Q: An arginine sits beside a glycine and a leucine in one loop of the target, a DUF3617 domain-containing protein from Betaproteobacteria.

The target sequence is: MRKLFWLGVLAAAFYGHSRFVFSEPGMMSWMQKQDQMMLQGEDGMCDAYASDIKVDLRSQTARGETQFVGGKEELCEYLKDASAAFRATNASVNNNMELLSIEPSGFPWLSATVKLRQSTTVRMRGLPAITEVADTTTVVRRTFNGREIASIDSSSEASLGQ

The starting minibinder, of 84 residues, is: DEIDEEAVINLSALYKKNPDIFLDDFLQWYAERGQLDAVIEALKEARDSGEDAKEFVSPSILDALIEEFEDFKEAYEEYLEENQ

The two are predicted to dock like this:
């Protein structure tokens, strides 16, 4: 009886904590940290992605739409290449992220669908400033110690800034 | 003026990441500054030197960039002749 009571308390605390994990401030802070890890080339930048992640990135251009579809290995390679390029070009990056919604799953609240808009301006020597606006839908799952990204569906458009 | 080796590295890195961003308005930015010839020459010099190539500065990327800028230059010069 007493052991079952404490197991029930621990389970309730874990699932109750999931509602905090999927709060707007917590999610925003965590998402911004993932962006910073990529920009700085931190060794653990791919740890946030689920092993079964599904990625669909679409970019609108004047020549039509391009698409990147892949899993964790492809995404991590893409991000590592981008990180290396940002460091090699000494790029100045200004990133503005707006959290549009968080819709948790039903009981037991172990995932959430997050919609966000991100405006990123990159400046490099010898190039015009480039601003990319992306609308992203991502599924975030609860892990024992935090969060992992299970899917990314993103649509973006780049423009020249002043 | 500002089209040096660093600018070539930056153009190559951008092209590797997103080749479709090289739109007419992107290339026009250089045309308005009178820099089209300078960019083309810097790209060709980097291609021909083969020196200090970074991961994203490859002959195939440089060739593609040269083609983009030369195609735009031809179209831009034709546009200027039609609107003189």
């Amino acid at each position: 009886m007493r052991k079952l009571f404490w197991l029930g308390v621990l389970a309730a605390a874990f699932y109750g904590h999931s509602r905090f994990v999927f709060s707007e401030p917590g999610m925003m802070s965590w998402m911004q940290k993932q962006d910073q890890m990529m920009l700085q080339g931190e060794d653990g930048m791919c740890d946030a992605y689920a092993s079964d992640i599904k990625v669909d990135l679409r970019s609108q251009t004047a020549r039509g739409e391009t698409q990147f579809v892949g899993g964790k290995e492809e995404l991590c390679e893409y991000l590592k290449d981008a990180s290396a390029a940002f460091r090699a070009t000494n790029a100045s990056v200004n990133n503005n992220m707006e959290l549009l919604s968080i819709e948790p799953s039903g009981f037991p609240w172990l995932s959430a669908t997050v919609k966000l808009r991100q405006s990123t301006t990159v400046r490099m020597r010898g190039l015009p400033a480039i601003t990319e606006v992306a609308d992203t839908t991502t599924v975030v799952r609860r892990t024992f110690n935090g969060r992992e990204i299970a899917s990314i569906d993103s649509s973006s458009e780049a423009s020249l800034g002043q | 003026d500002e089209i040096d080796e660093e600018a070539v590295i930056n153009l190559s890195a951008l092209y590797k990441k997103n080749p479709d961003i090289f739109l007419d308005d992107f290339l026009q930015w250089y045309a308005e500054r009178g820099q089209l010839d300078a960019v083309i020459e810097a790209l060709k010099e980097a291609r021909d030197s083969g020196e200090d190539a970074k991961e994203f500065v490859s002959p195939s990327i440089l060739d593609a960039l040269i083609e983009e800028f030369e195609d735009f230059k031809e179209a831009y010069e034709e546009y200027l002749e039609e609107n003189q």

How do the two meet?

A: The binder's first two helices lie against that loop, which runs from target Met124 to Pro128 and includes the arginine, Arg125. Other parts of the binder reach a target helix around Ala85, a loop around Arg63, and the strand residues Ile130 and Leu160. All structures and outcomes here are computed, with no experimental check. Each trial mutates the best design so far, called the template.

Q: What does Y30R do in the binder's second helix?

A: Computed binding goes down sharply. Binder Tyr30 hydrogen-bonds to the backbone of target Gly126 and rests against Pro128, whereas the arginine variant cannot be placed reliably. A flexible, charged chain is probably a poor substitute for a ring against proline.

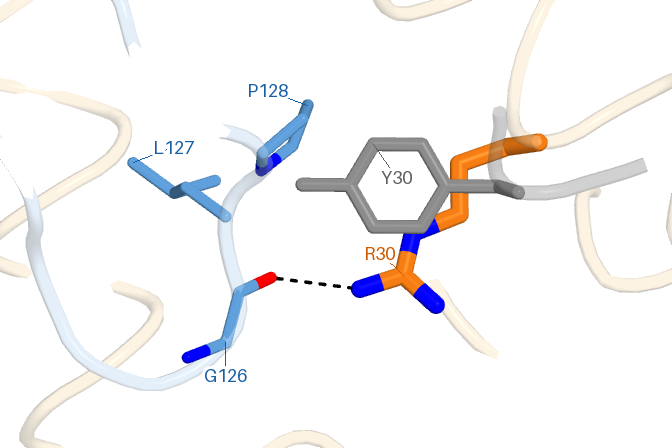
Y30R beside target Gly126, Leu127 and Pro128, with the old side chain gray, the new one orange and target residues blue. Here and below, any dashes link polar atoms that lie close in one sampled model; the text goes by what most predictions agree on, which may be fewer bonds.

Q: And N10V, in the first helix?

A: Computed binding again goes far down. Binder Asn10 lies among target Thr89, Met124 and Leu127 and hydrogen-bonds to the Arg125 backbone. With valine, no dependable arrangement emerges, possibly because its side chain cannot make that bond.

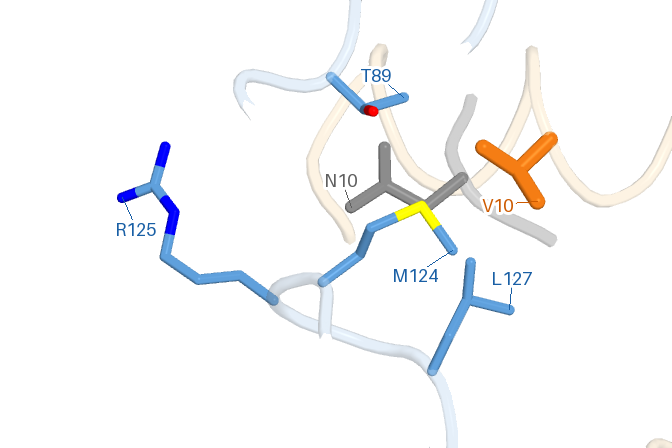
N10V with target Thr89, Met124, Arg125 and Leu127.

Q: What about A7V, a turn earlier?

A: Computed binding goes up markedly, and this variant becomes the template. Binder Ala7 only grazes the target loop, while valine sits against Arg125 and Gly126. Binder Trp29 also gains contact with Gly126. The added methyl groups seem to fill a gap.

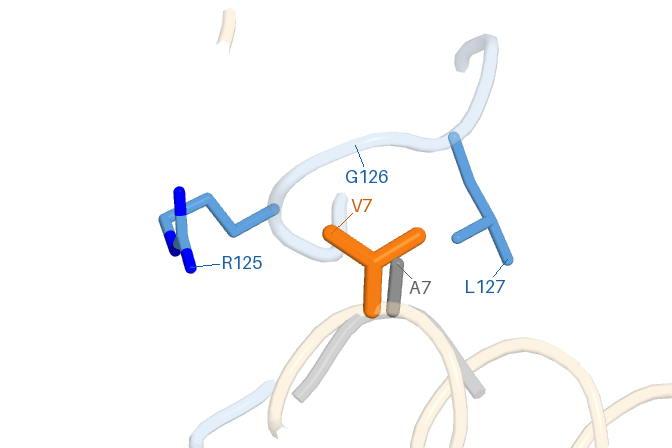
A7V with target Arg125, Gly126 and Leu127.

Q: How does N10T fare?

A: Computed binding goes down. Threonine keeps asparagine's partners, including the hydrogen bond, but the binder shifts. Its Leu14 trades target Leu127 for Met124 and its Lys17 reaches Ala85 and Ala88, while its Asp4 and Val7 lose their contacts with target Arg125. Branching close to the backbone may seat the helix differently, so the hydrogen bond alone appears insufficient.

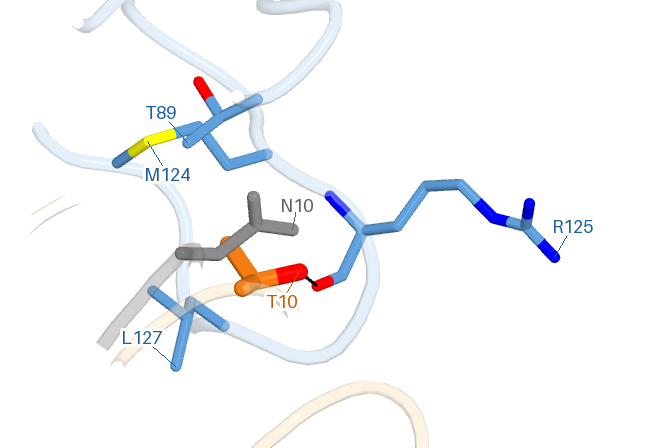
N10T with target Thr89, Met124, Arg125 and Leu127.

Q: What comes of D25E, in the second helix?

A: Computed binding holds steady, so the template keeps Asp25. Either acid leans on target Leu160, and a new backbone hydrogen bond between binder Glu2 and target Arg125 brings no evident benefit.

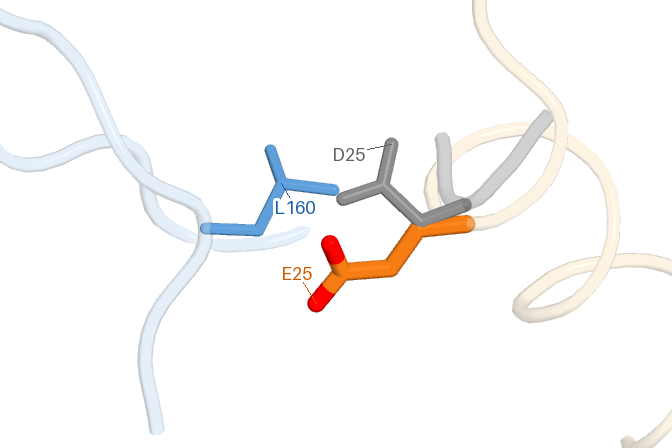
D25E with target Leu160.

Q: And I21Y, in the loop between those helices?

A: It sends computed binding down. In the template, binder Ile21 touches target Leu160; tyrosine meets Thr61 and Ala158 instead. Binder Phe26 gains target Ile130, but binder Val7 loses Arg125. The larger ring may fit awkwardly beside the target's strands.

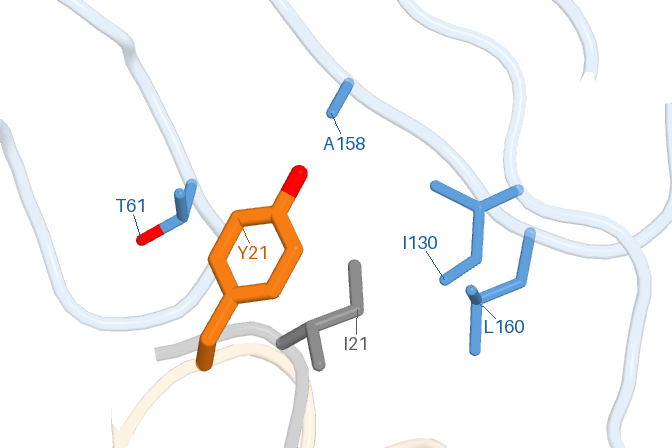
I21Y with target Thr61, Ile130, Ala158 and Leu160.

Q: What if L11F in the first helix is paired with D20N in the following loop?

A: Computed binding goes down a long way. Phenylalanine still touches target Leu127, as leucine does, but binder Asn10 and Leu14 both lose that residue. Binder Asn20 replaces aspartate's salt bridge to target Arg63 with hydrogen bonds and leaves Thr61, while binder Asp24 picks up a bridge to Arg63. Crowding around Leu127 is plausible, though this trial cannot separate the mutations.

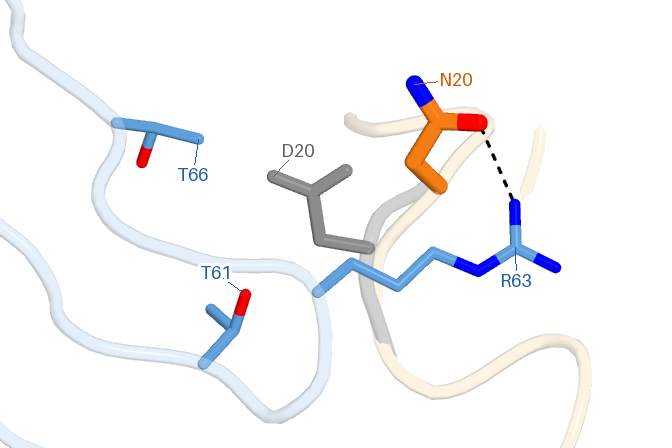
D20N with target Thr61, Arg63 and Thr66.

Q: What happens with E2Q, near the binder's amino terminus?

A: Computed binding is essentially unchanged, and the template stays. Both side chains merely brush target Arg125, so this charge seems to matter little.

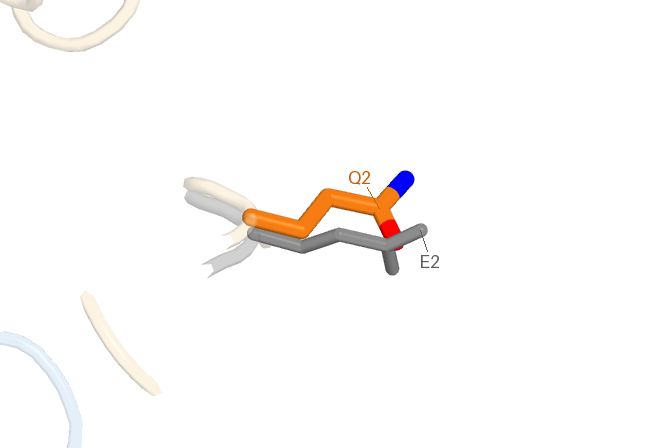
E2Q, with no target residue near enough to draw.

Q: And L11D?

A: Computed binding goes steeply down. Binder Leu11 makes a hydrophobic contact with target Leu127, and the aspartate variant has no trustworthy placement. Burying a charge against leucine is probably costly.

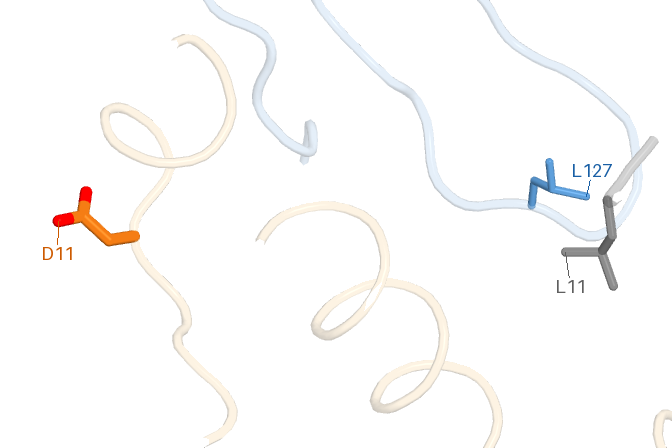
L11D laid onto the template's pose, with target Leu127.

Q: How about K17L, in the first helix, together with D20N?

A: Computed binding goes up, and both mutations enter the template. Binder Lys17 hardly reaches target Tyr78, whereas leucine settles against Asp81, Ala82 and Ala85. Binder Leu14 also gains target Met124. Binder Asn20 gives up the salt bridge to target Arg63 and only skims Thr61 and Thr66. Leucine covering the small, nonpolar alanines is an appealing explanation, but neither mutation is tested alone.

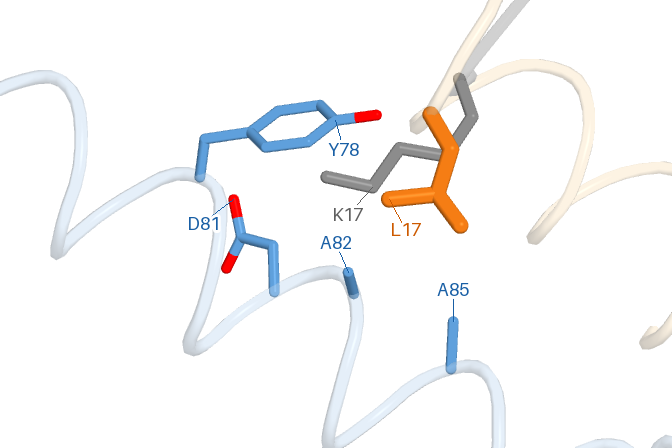
K17L with target Tyr78, Asp81, Ala82 and Ala85.

Q: What does W29F do in the second helix?

A: It leaves computed binding about level, and binder Trp29 stays. Phenylalanine loses target Gly126 but retains Leu127 and Pro128, while binder Ile21 gains Leu160. A smaller aromatic ring apparently suffices.

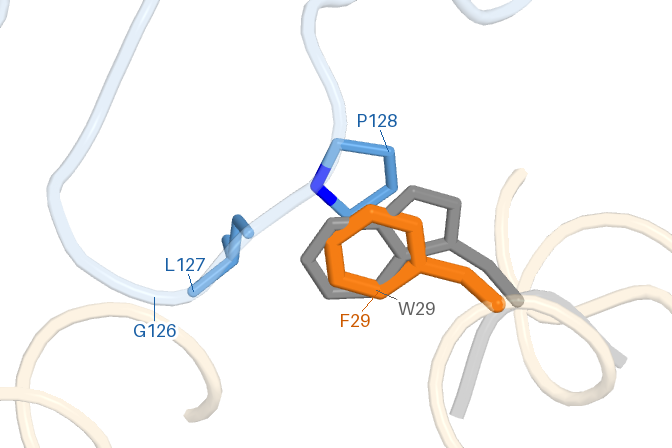
W29F with target Gly126, Leu127 and Pro128.

Q: And D25S?

A: Computed binding scarcely moves, so the mutation is not kept. Serine largely gives up aspartate's contact with target Leu160. Together with D25E, this suggests the contact contributes little.

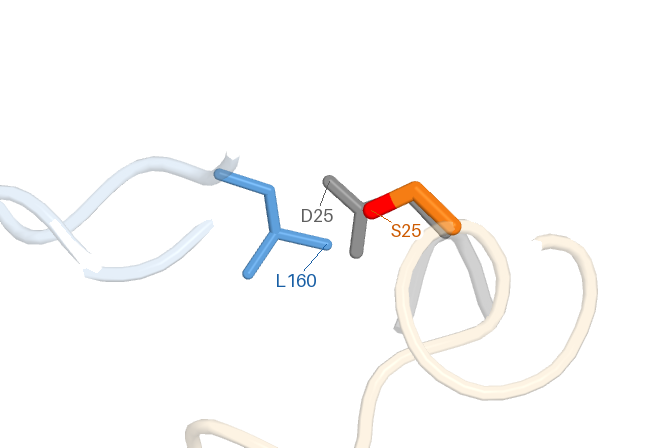
D25S with target Leu160.

Q: How does N10F turn out?

A: Computed binding goes down heavily. The ring keeps target Thr89, Met124 and Leu127 and adds Ile130, but the hydrogen bond to the Arg125 backbone disappears. The binder shifts and makes new contacts elsewhere, while its Glu6 and Val7 come away from Arg125. Across the substitutions at this position, asparagine's combination of shape and hydrogen bonding seems to be what fits.

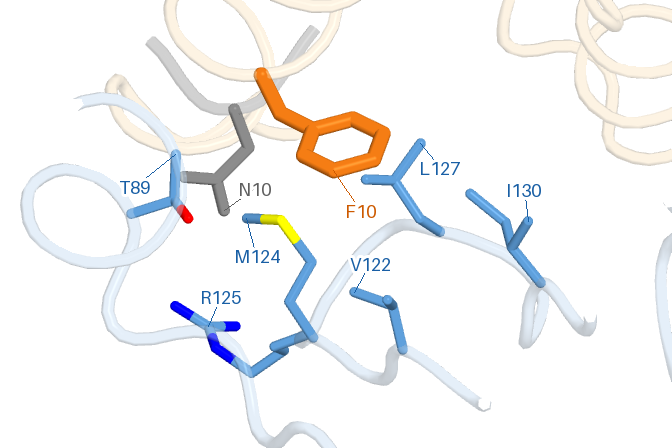
N10F with target Thr89, Met124, Arg125, Leu127 and Ile130.

Q: What about E68Y, in the fourth helix?

A: Computed binding stays much the same, and the template is unchanged. Binder Glu68 forms a salt bridge with target Arg63, while tyrosine finds no lasting partner. The bridge looks dispensable, perhaps because water competes for those charges.

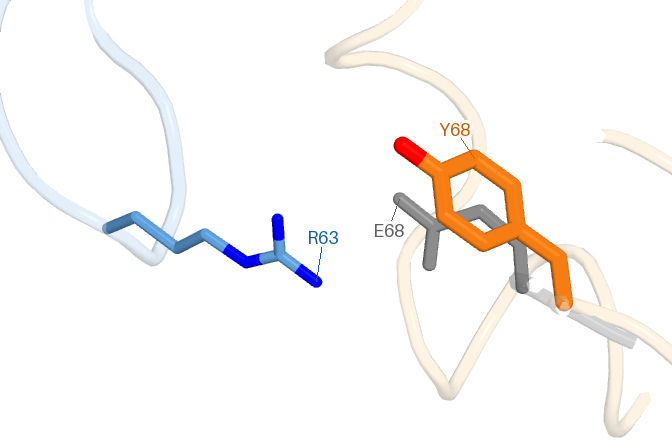
E68Y with target Arg63.

Q: And L23S, in the loop before the second helix?

A: Computed binding goes up, and serine joins the template. Binder Leu23 lies against target Ala62 and Arg63, which serine only just reaches, and binder Asn20 gains a backbone hydrogen bond to target Thr61. A small polar residue may let the two loops settle together more comfortably.

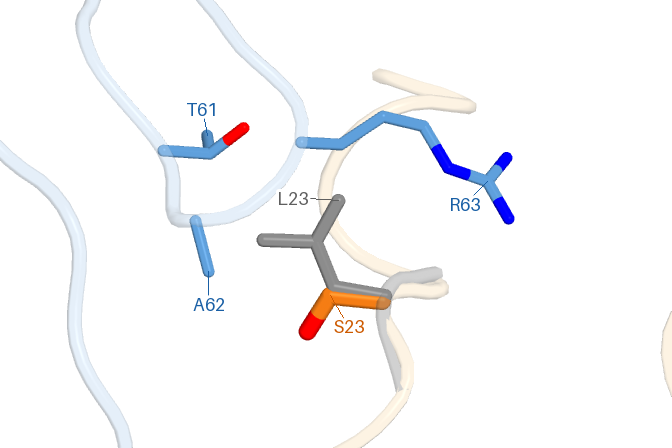
L23S with target Thr61, Ala62 and Arg63.

Q: What follows from E2D combined with E74K in the fourth helix?

A: There is no appreciable change in computed binding, and neither is carried forward. Either acid at binder position 2 only grazes target Arg125, and position 74 has no consistent target contact before or after.

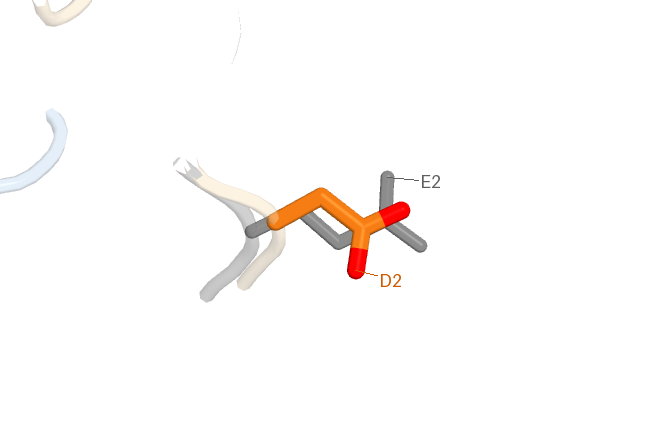
E2D, with no target residue near enough to draw.

Q: Which design ranks highest overall?

A: The one carrying A7V, K17L, D20N and L23S. Its computed binding is far above that of the start, and its interface is predicted with confidence.

Its sequence is: DEIDEEVVINLSALYKLNPNIFSDDFLQWYAERGQLDAVIEALKEARDSGEDAKEFVSPSILDALIEEFEDFKEAYEEYLEENQ

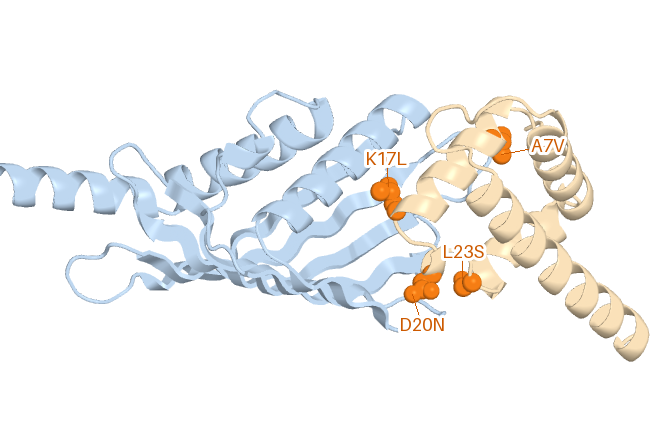
The whole final complex, with the target pale blue, the binder pale orange and side chains that differ from the start as orange spheres.

Q: What does this target want from a binder?

A: The predictions favor a close fit around the target loop from Met124 to Pro128. Binder Asn10 and Tyr30 hydrogen-bond to its backbone, Val7 fills the space by Arg125 and Gly126, and Leu11 and Leu14 cover Leu127. Binder Phe26 and either tryptophan or phenylalanine at position 29 lie over Leu127 and Pro128, while the binder's Asp4 and Glu6 pair with Arg125.

Beyond that loop, they favor binder Leu17, tested only alongside Asn20, joining Phe56 on the alanines of the target helix. In the binder's connecting loop, they prefer isoleucine to tyrosine at position 21 and serine to leucine at 23. Binder positions 2, 25, 68 and 74 tolerate the mutations tried.

They disfavor branched or bulky replacements for binder Asn10, aspartate at position 11 and arginine at 30. Phenylalanine at 11 is also suspect, though it appears only in a paired trial.